Designing a minibinder against a Deinococcus response regulator

The binder covers a patch of helix and loop on a response regulator from Deinococcus, where exposed hydrophobic side chains lie among acidic ones. All structures and binding effects described here come from computer prediction, not from laboratory measurement.

The target sequence, which may be one domain of the protein, is: MSPATGTQTQIQTQPHHVLLVDDSHGDAFLMESCIELAGVSLQLSVALDGVEALEFLARERQEGRQPELMLLDLNMPRMNGFEVLESLRNTQDYQDLWVVVLTTSNTQIDRARARALGTDIFITKPFGLAETTQLLRKIEAALQGQLPWAELQTPPA

The starting binder, 63 residues long, is: QRRFPLPPFKSPEELLVLLRYFFPDSDSMRRLVDEIEEGLDSGDNSPTFRVLKDRLREYLDRQ

A model of the two together, with the target as the first chain:
């Protein structure tokens, strides 16, 4: 029983809500563009630093609309990504939130620090449109329960 | 009221110049633009070009 190809039978399913925490307007622009290019069912909210991210999470939690996933850059002014991770792990309010580090860093020190603060997934920001599109499709699949989250991990160099 | 000249989005090269200009502090944007400039095959990049162009126009209209 297949719907017609032009029928969007799942358009009523809500897109997966993702919070990108990154201080770069250009990186946010790029991520939004790649979501459209990949055709993935993701809704992106953007916070430009760790303070804004924590305020966003608190507000959305109070309204029952928390995002499913945070993509967190480590290098930000005011409150960096490690400080965000520490704040999240000092409370039990966000147990249902997946936190994935998405950053330009690829050092073992940064990986070890993020893991010690409770994140299991560390992704070096992809280079190129094809790699970014592939990452977004994997994120969608993981959110749908169709791909293990470990498949998103960037291997150490 | 912010005024931007209408960008001449006639080619990928012109779009890349504008992306560098409007997002000078984005390392991810710089890497992307450099990759496109360094010569992927000359295949049809129309969907990529169209999406980036349309989103840049939308971004500038909302600023």
């Amino acid at each position: 029983m297949s719907p017609a190809t032009g029928t969007q039978t799942q358009i009523q399913t809500q897109p997966h809500h993702v919070l990108l925490v990154d201080d770069s307007h250009g990186d946010a622009f790029l991520m939004e563009s790649c979501i459209e290019l990949a055709g993935v069912s993701l809704q992106l909210s953007v916070a430009l630093d760790g303070v804004e991210a924590l305020e966003f999470l608190a507000r959305e939690r109070q309204e029952g609309r928390q995002p499913e996933l945070m993509l967190l850059d480590l290098n930000m002014p005011r409150m960096n990504g490690f400080e965000v991770l520490e704040s999240l792990r000092n409370t039990q309010d966000y147990q249902d939130l997946w936190v994935v580090v998405l950053t330009t860093s690829n050092t073992q020190i940064d990986r070890a620090r993020a893991r010690a603060l409770g994140t299991d997934i560390f992704i070096t920001k992809p280079f190129g449109l094809a790699e970014t599109t592939q990452l977004l499709r994997k994120i969608e699949a993981a959110l749908q329960g169709q791909l293990p989250w470990a498949e998103l991990q960037t291997p150490p160099a | 009221q912010r005024r931007f000249p209408l960008p001449p989005f006639k080619s990928p090269e012109e779009l890349l110049v504008l992306l560098r200009y409007f997002f000078p502090d984005s390392d991810s944007m710089r890497r992307l633009v450099d990759e496109i400039e360094e010569g992927l095959d000359s295949g049809d990049n129309s969907p990529t070009f169209r999406v980036l162009k349309d989103r840049l126009r939308e971004y500038l209209d909302r600023q």

On the target, the patch comprises a helical stretch from H25 to L37 and a segment from K125 to A130. Each variant is compared with its parent, the best design so far.

Is the F23K, E35V variant predicted to hold onto the target as well as the starting design? No, far less well. In the parent, binder F23 reaches from a loop to cover target H25, G26 and F29, while E35 in helix 2 only grazes target F127 to L129. The variant has no reliable modelled placement. Trading an aromatic ring for a charged chain may be the cause, though either swap could contribute.

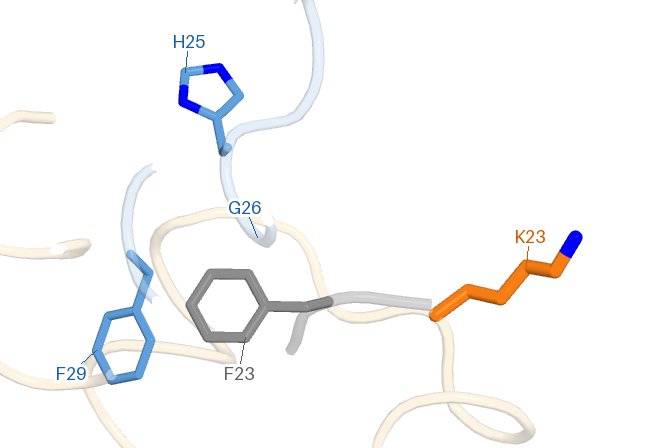
F23K near target H25, G26 and F29, with the variant laid onto the parent's pose, the old side chain gray, the new one orange and target residues blue. Here and below, any dashes link polar atoms that lie close in one sampled model; the discussion ignores those that don't recur across predictions.

Could P47W with L56V boost binding? No, the pair is predicted to reduce it greatly. Both positions lie in binder helix 3, where P47 brushes target L37 and L56 rests against target F29. The variant cannot be positioned with confidence. Tryptophan may be too bulky, or valine too short to reach the ring.

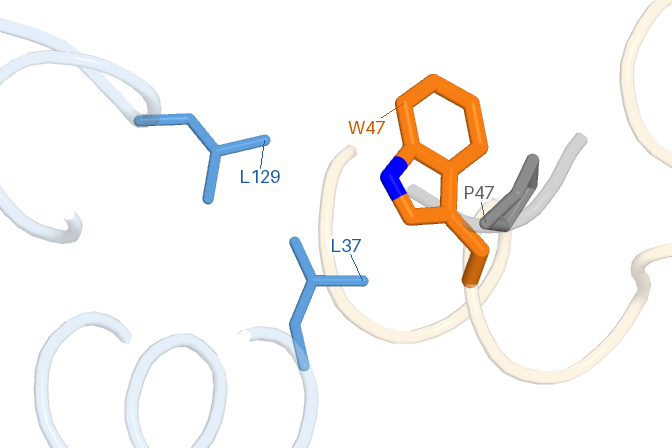
P47W beside target L37 and L129.

What is the expected effect of S28N? Essentially none. Binder S28, in helix 2, hydrogen bonds to target D27. Asparagine gives up that bond and lies against target L30 and F127 instead, apparently an even trade. The starting design remains the parent.

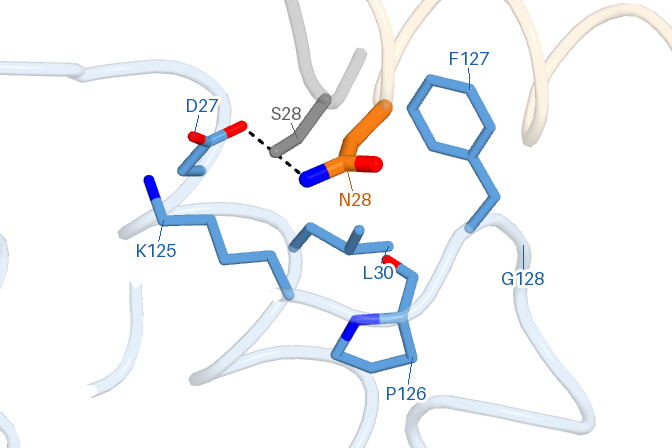
S28N with target D27, L30 and K125 to G128.

Is the L32A, L56Q variant a worse predicted binder than the parent? Yes, much worse. Binder L32, in helix 2, nestles against target L30 and L129, and L56 meets target F29. No convincing complex emerges. Shrinking one leucine and making the other polar plausibly weakens both hydrophobic patches.

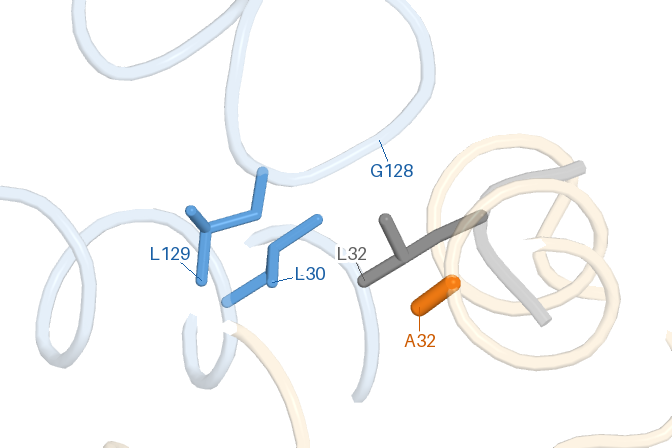
L32A near target L30, G128 and L129.

Is R55Y expected to bind less or more tightly? Far less tightly. Binder R55, in helix 3, lays its chain along target F29, E32 and S33 and forms salt bridges with target E32 and E36. With tyrosine, the docking becomes uncertain. This lone swap suggests that a rigid, neutral ring cannot replace a flexible, positive side chain beside these acids.

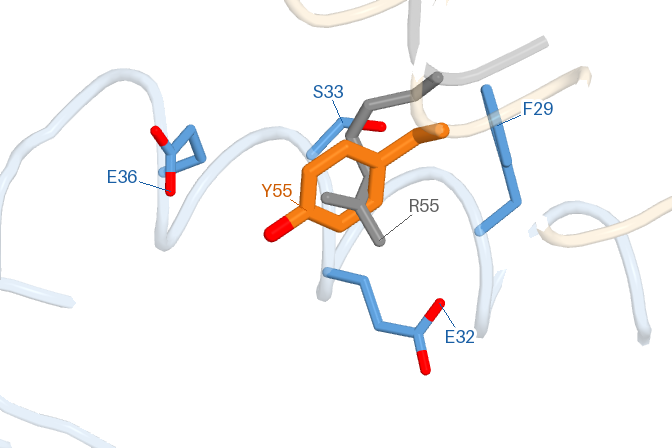
R55Y among target F29, E32, S33 and E36.

Does V51M with Y59R make a better predicted binder? No, a far poorer one. In the parent's helix 3, V51 fits against target S33, E36 and L37, and Y59 against target F29. The variant finds no dependable position. Methionine could crowd a snug site, or arginine could be a poor partner for the ring.

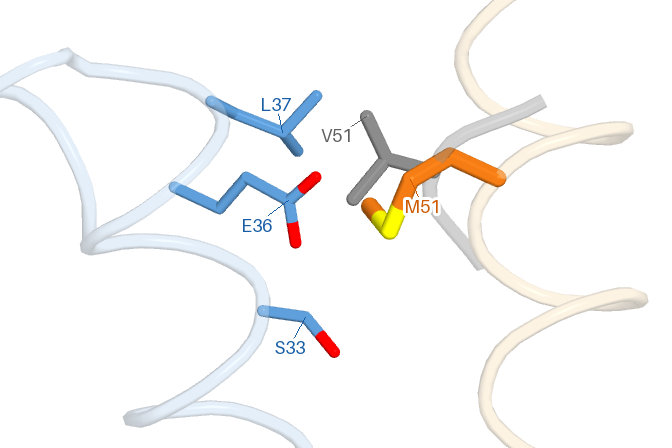
V51M next to target S33, E36 and L37.

Does the L32R, L56W variant keep the parent's predicted grip? No, it holds on far less well, and its placement is unreliable. Arginine puts a charge where binder L32 met target L30 and L129, and tryptophan adds bulk where L56 met target F29. Either could be disruptive.

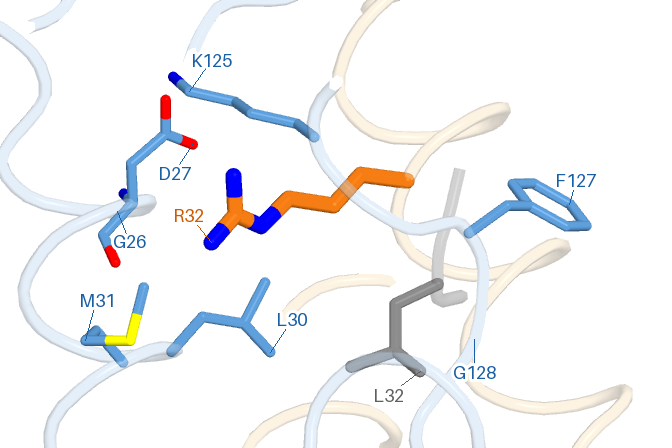
L32R, with the variant laid onto the parent's pose, near target G26, D27, L30, M31, K125, F127 and G128.

Could P47F strengthen binding? Yes, it is predicted to do so. Where proline only brushed target L37, phenylalanine sits firmly against it. Binder T48 shifts from target L129 to L37, and binder M29 loses touch with target G26. Better burial of the exposed leucine probably explains the gain. The earlier loss with P47W may therefore reflect the larger ring or the accompanying L56V. P47F is carried forward.

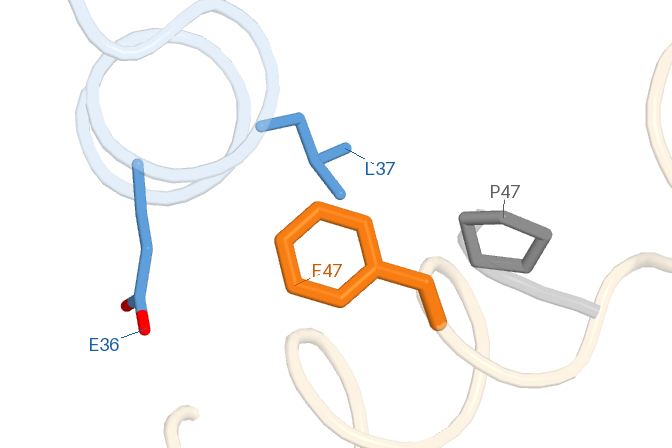
P47F beside target E36 and L37.

What should be expected of S11N with D54R? Stronger binding. Binder position 11, in a loop, makes no lasting target contact with either side chain. Neither does D54 in helix 3, but R54 forms a salt bridge with target E36, while binder R55 loses its bridge to target E32. Turning a negative charge positive beside an acid is the likelier explanation, although the swaps are not tested separately. Both enter the parent.

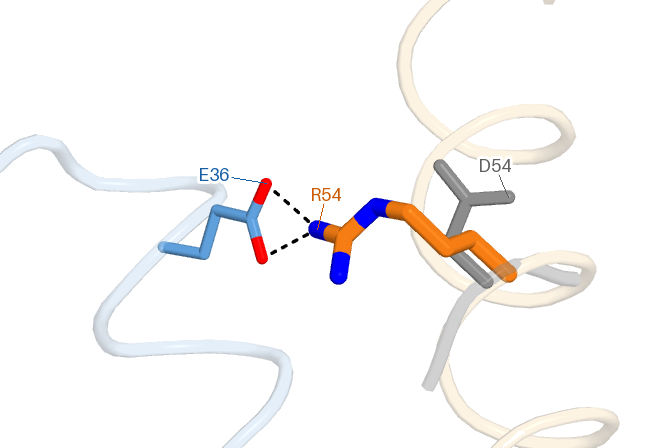
D54R with target E36.

Is the S26N, E35Y variant predicted to bind worse than this parent? Yes, far worse. Binder S26, in the loop before helix 2, lies against target G26 and hydrogen bonds to target D27. Binder E35 now hydrogen bonds to the backbone of target L129, though near the like charge of target E131. The variant has no trustworthy pose. Tyrosine would remove that repulsion, so any relief seems outweighed by added bulk or lost hydrogen bonds.

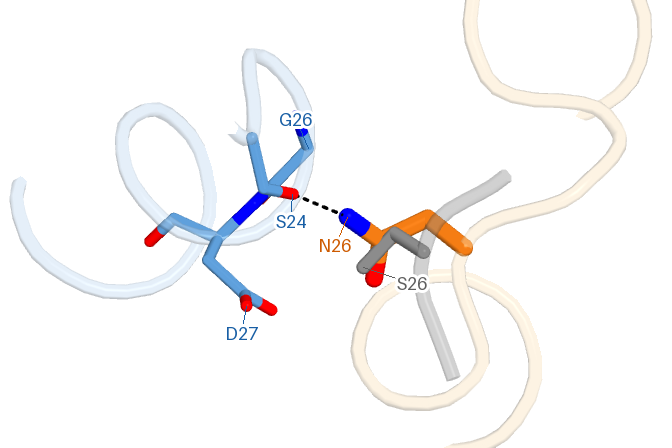
S26N near target S24, G26 and D27.

Would F23I with F47Y bind less or more tightly in the model? Much less tightly. Binder I23 still reaches target F29 but lets go of H25 and G26. Binder Y47 keeps the contact with target L37. Elsewhere, binder E35 settles against target L129 and R55 regains its bridge to target E32. The reduced coverage at position 23 is the most visible cost, but the new hydroxyl at 47 may also matter.

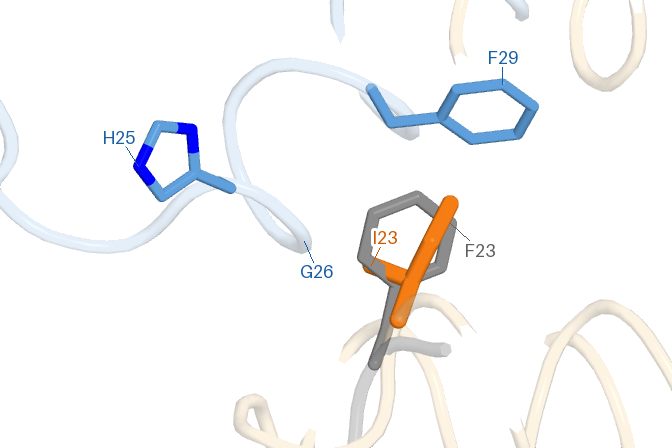
F23I with target H25, G26 and F29.

Is S26V a better predicted binder than the parent? No, it is far poorer, with no credible docked structure. Valine cannot make the hydrogen bond from binder S26 to target D27, and its branched shape may fit badly against target G26. Since the variant with polar asparagine also fares badly, serine's small size may count as much as its hydroxyl.

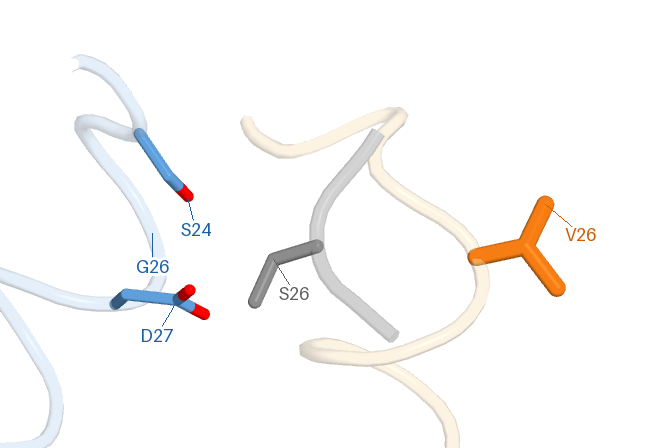
S26V, with the variant laid onto the parent's pose, near target S24, G26 and D27.

Does the S28N, L32M variant hold on as well as the parent? Yes, and it is predicted to hold far better. In this parent, binder S28 only skims the target. N28 hydrogen bonds to target D27 and to the backbone of P126 and G128, and lies against L30 and F127. Binder M32 keeps leucine's contacts with target L30 and L129.

Nearby, binder R31 gains contact with target G128, while E35 rests on target L129, bonds to the backbone of A130 and escapes the repulsion from E131. Binder S26 gives up target G26 and D27. S28N alone made little difference in the starting design, so flexible methionine, or the swaps adopted since, may let the amide settle into this network. Both swaps are kept.

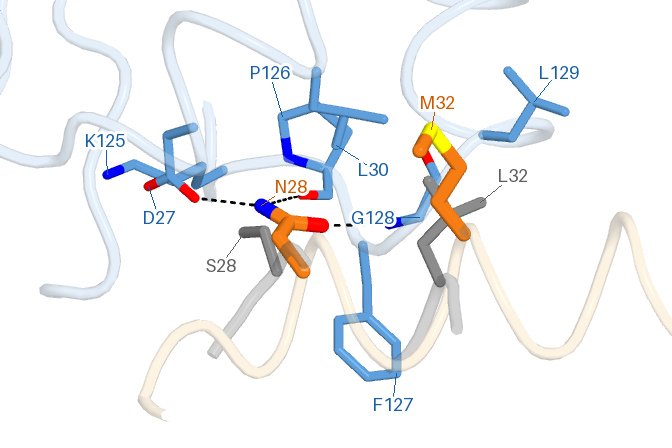
S28N and L32M with target D27, L30 and K125 to L129.

Could R2M with L40K improve binding? No, they are predicted to weaken it. Binder position 2, in a loop, and position 40, in helix 2, have no steady contact with the target before or after. Binder M29 loses its contact with target L30, but the contacts do not explain how these swaps cause the decline.

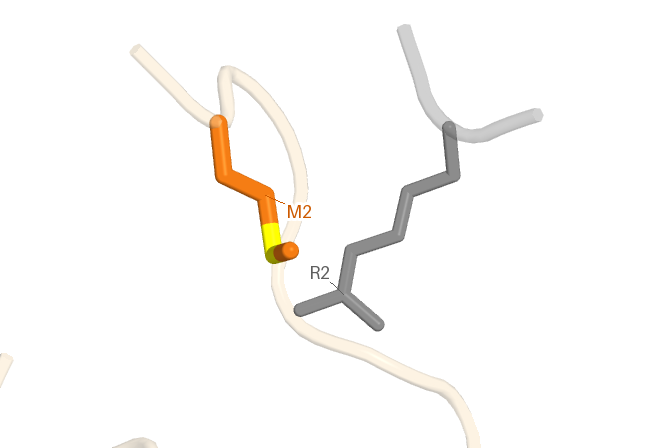
R2M, with the parent laid onto the new pose and no target residue close enough to be drawn.

What is the expected effect of R31K with R55Q? Weaker binding. Binder K31, in helix 2, touches target F127 and G128 as arginine did. Binder Q55 still lies along target F29, E32 and S33, but its link to E36 is a neutral hydrogen bond instead of a salt bridge. Binder D27 gains contact with target F127, while N28 loses its bond to target P126 and M29 leaves target G26 and L30. The lost charge at 55 would fit the R55Y result, though R31K may share the cost.

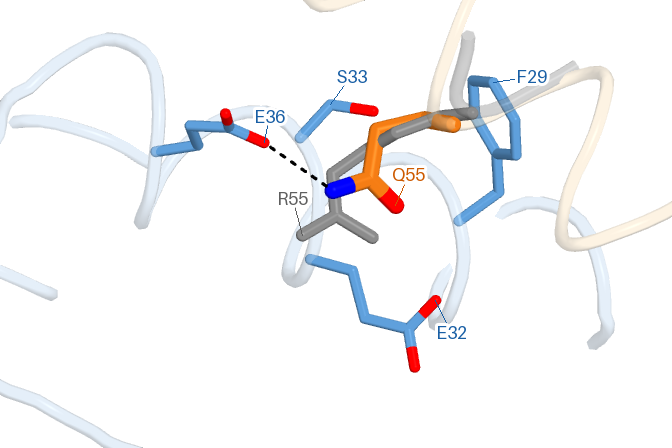
R55Q among target F29, E32, S33 and E36.

Is the F23H, D27Y variant a worse predicted binder than the parent? Yes, by a wide margin, and its position on the target is uncertain. Histidine offers a smaller, more polar ring where binder F23 covered target H25, G26 and F29. Binder D27, in helix 2, only grazed target F127, and tyrosine adds bulk there. Either swap could be responsible.

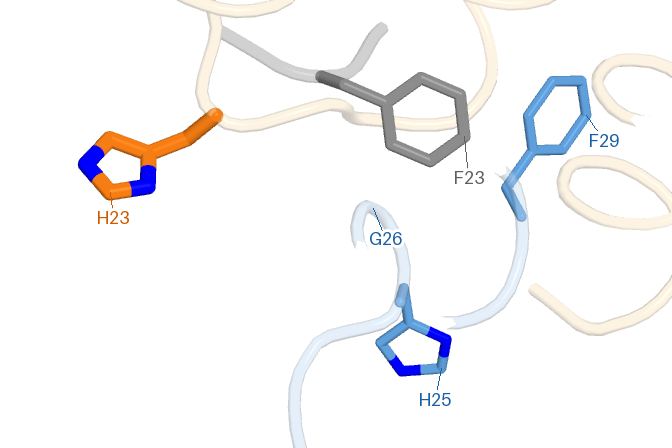
F23H, with the variant laid onto the parent's pose, near target H25, G26 and F29.

The best design carries S11N, S28N, L32M, P47F and D54R. It is predicted to bind far better than the starting design, with a confidently modelled interface.

Its sequence is: QRRFPLPPFKNPEELLVLLRYFFPDSDNMRRMVDEIEEGLDSGDNSFTFRVLKRRLREYLDRQ

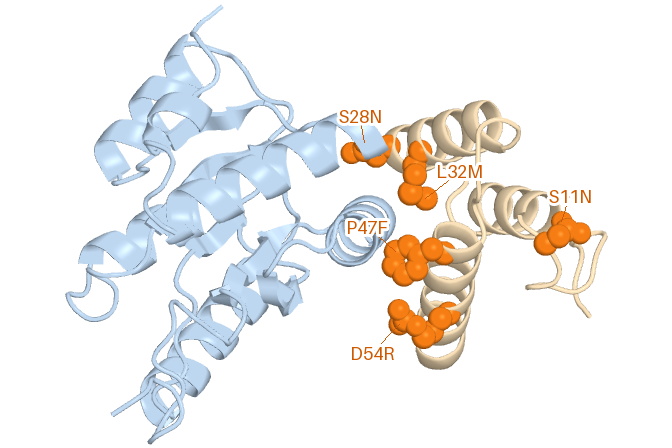
The whole final complex, with the target pale blue, the binder pale orange and side chains that differ from the start as orange spheres.

The predictions favor hydrophobic cover for the target's exposed nonpolar residues. Binder L19, F23, M29, L56 and Y59 surround target F29, with R55 alongside. Binder F47, T48 and V51 cover target L37, and a flexible, nonpolar M32 meets target L30 and L129. They also favor arginines at binder 54 and 55 facing target E36, asparagine at 28 bonding to target D27 and the loop backbone, and E35 bonding to the backbone of target L129 and A130, with binder R31 against target F127 and G128.

The predictions argue most directly against tyrosine at binder 55 and valine at 26. They also disfavor replacing binder F23 or L56, and shrinking or charging position 32, although that evidence comes entirely from paired swaps.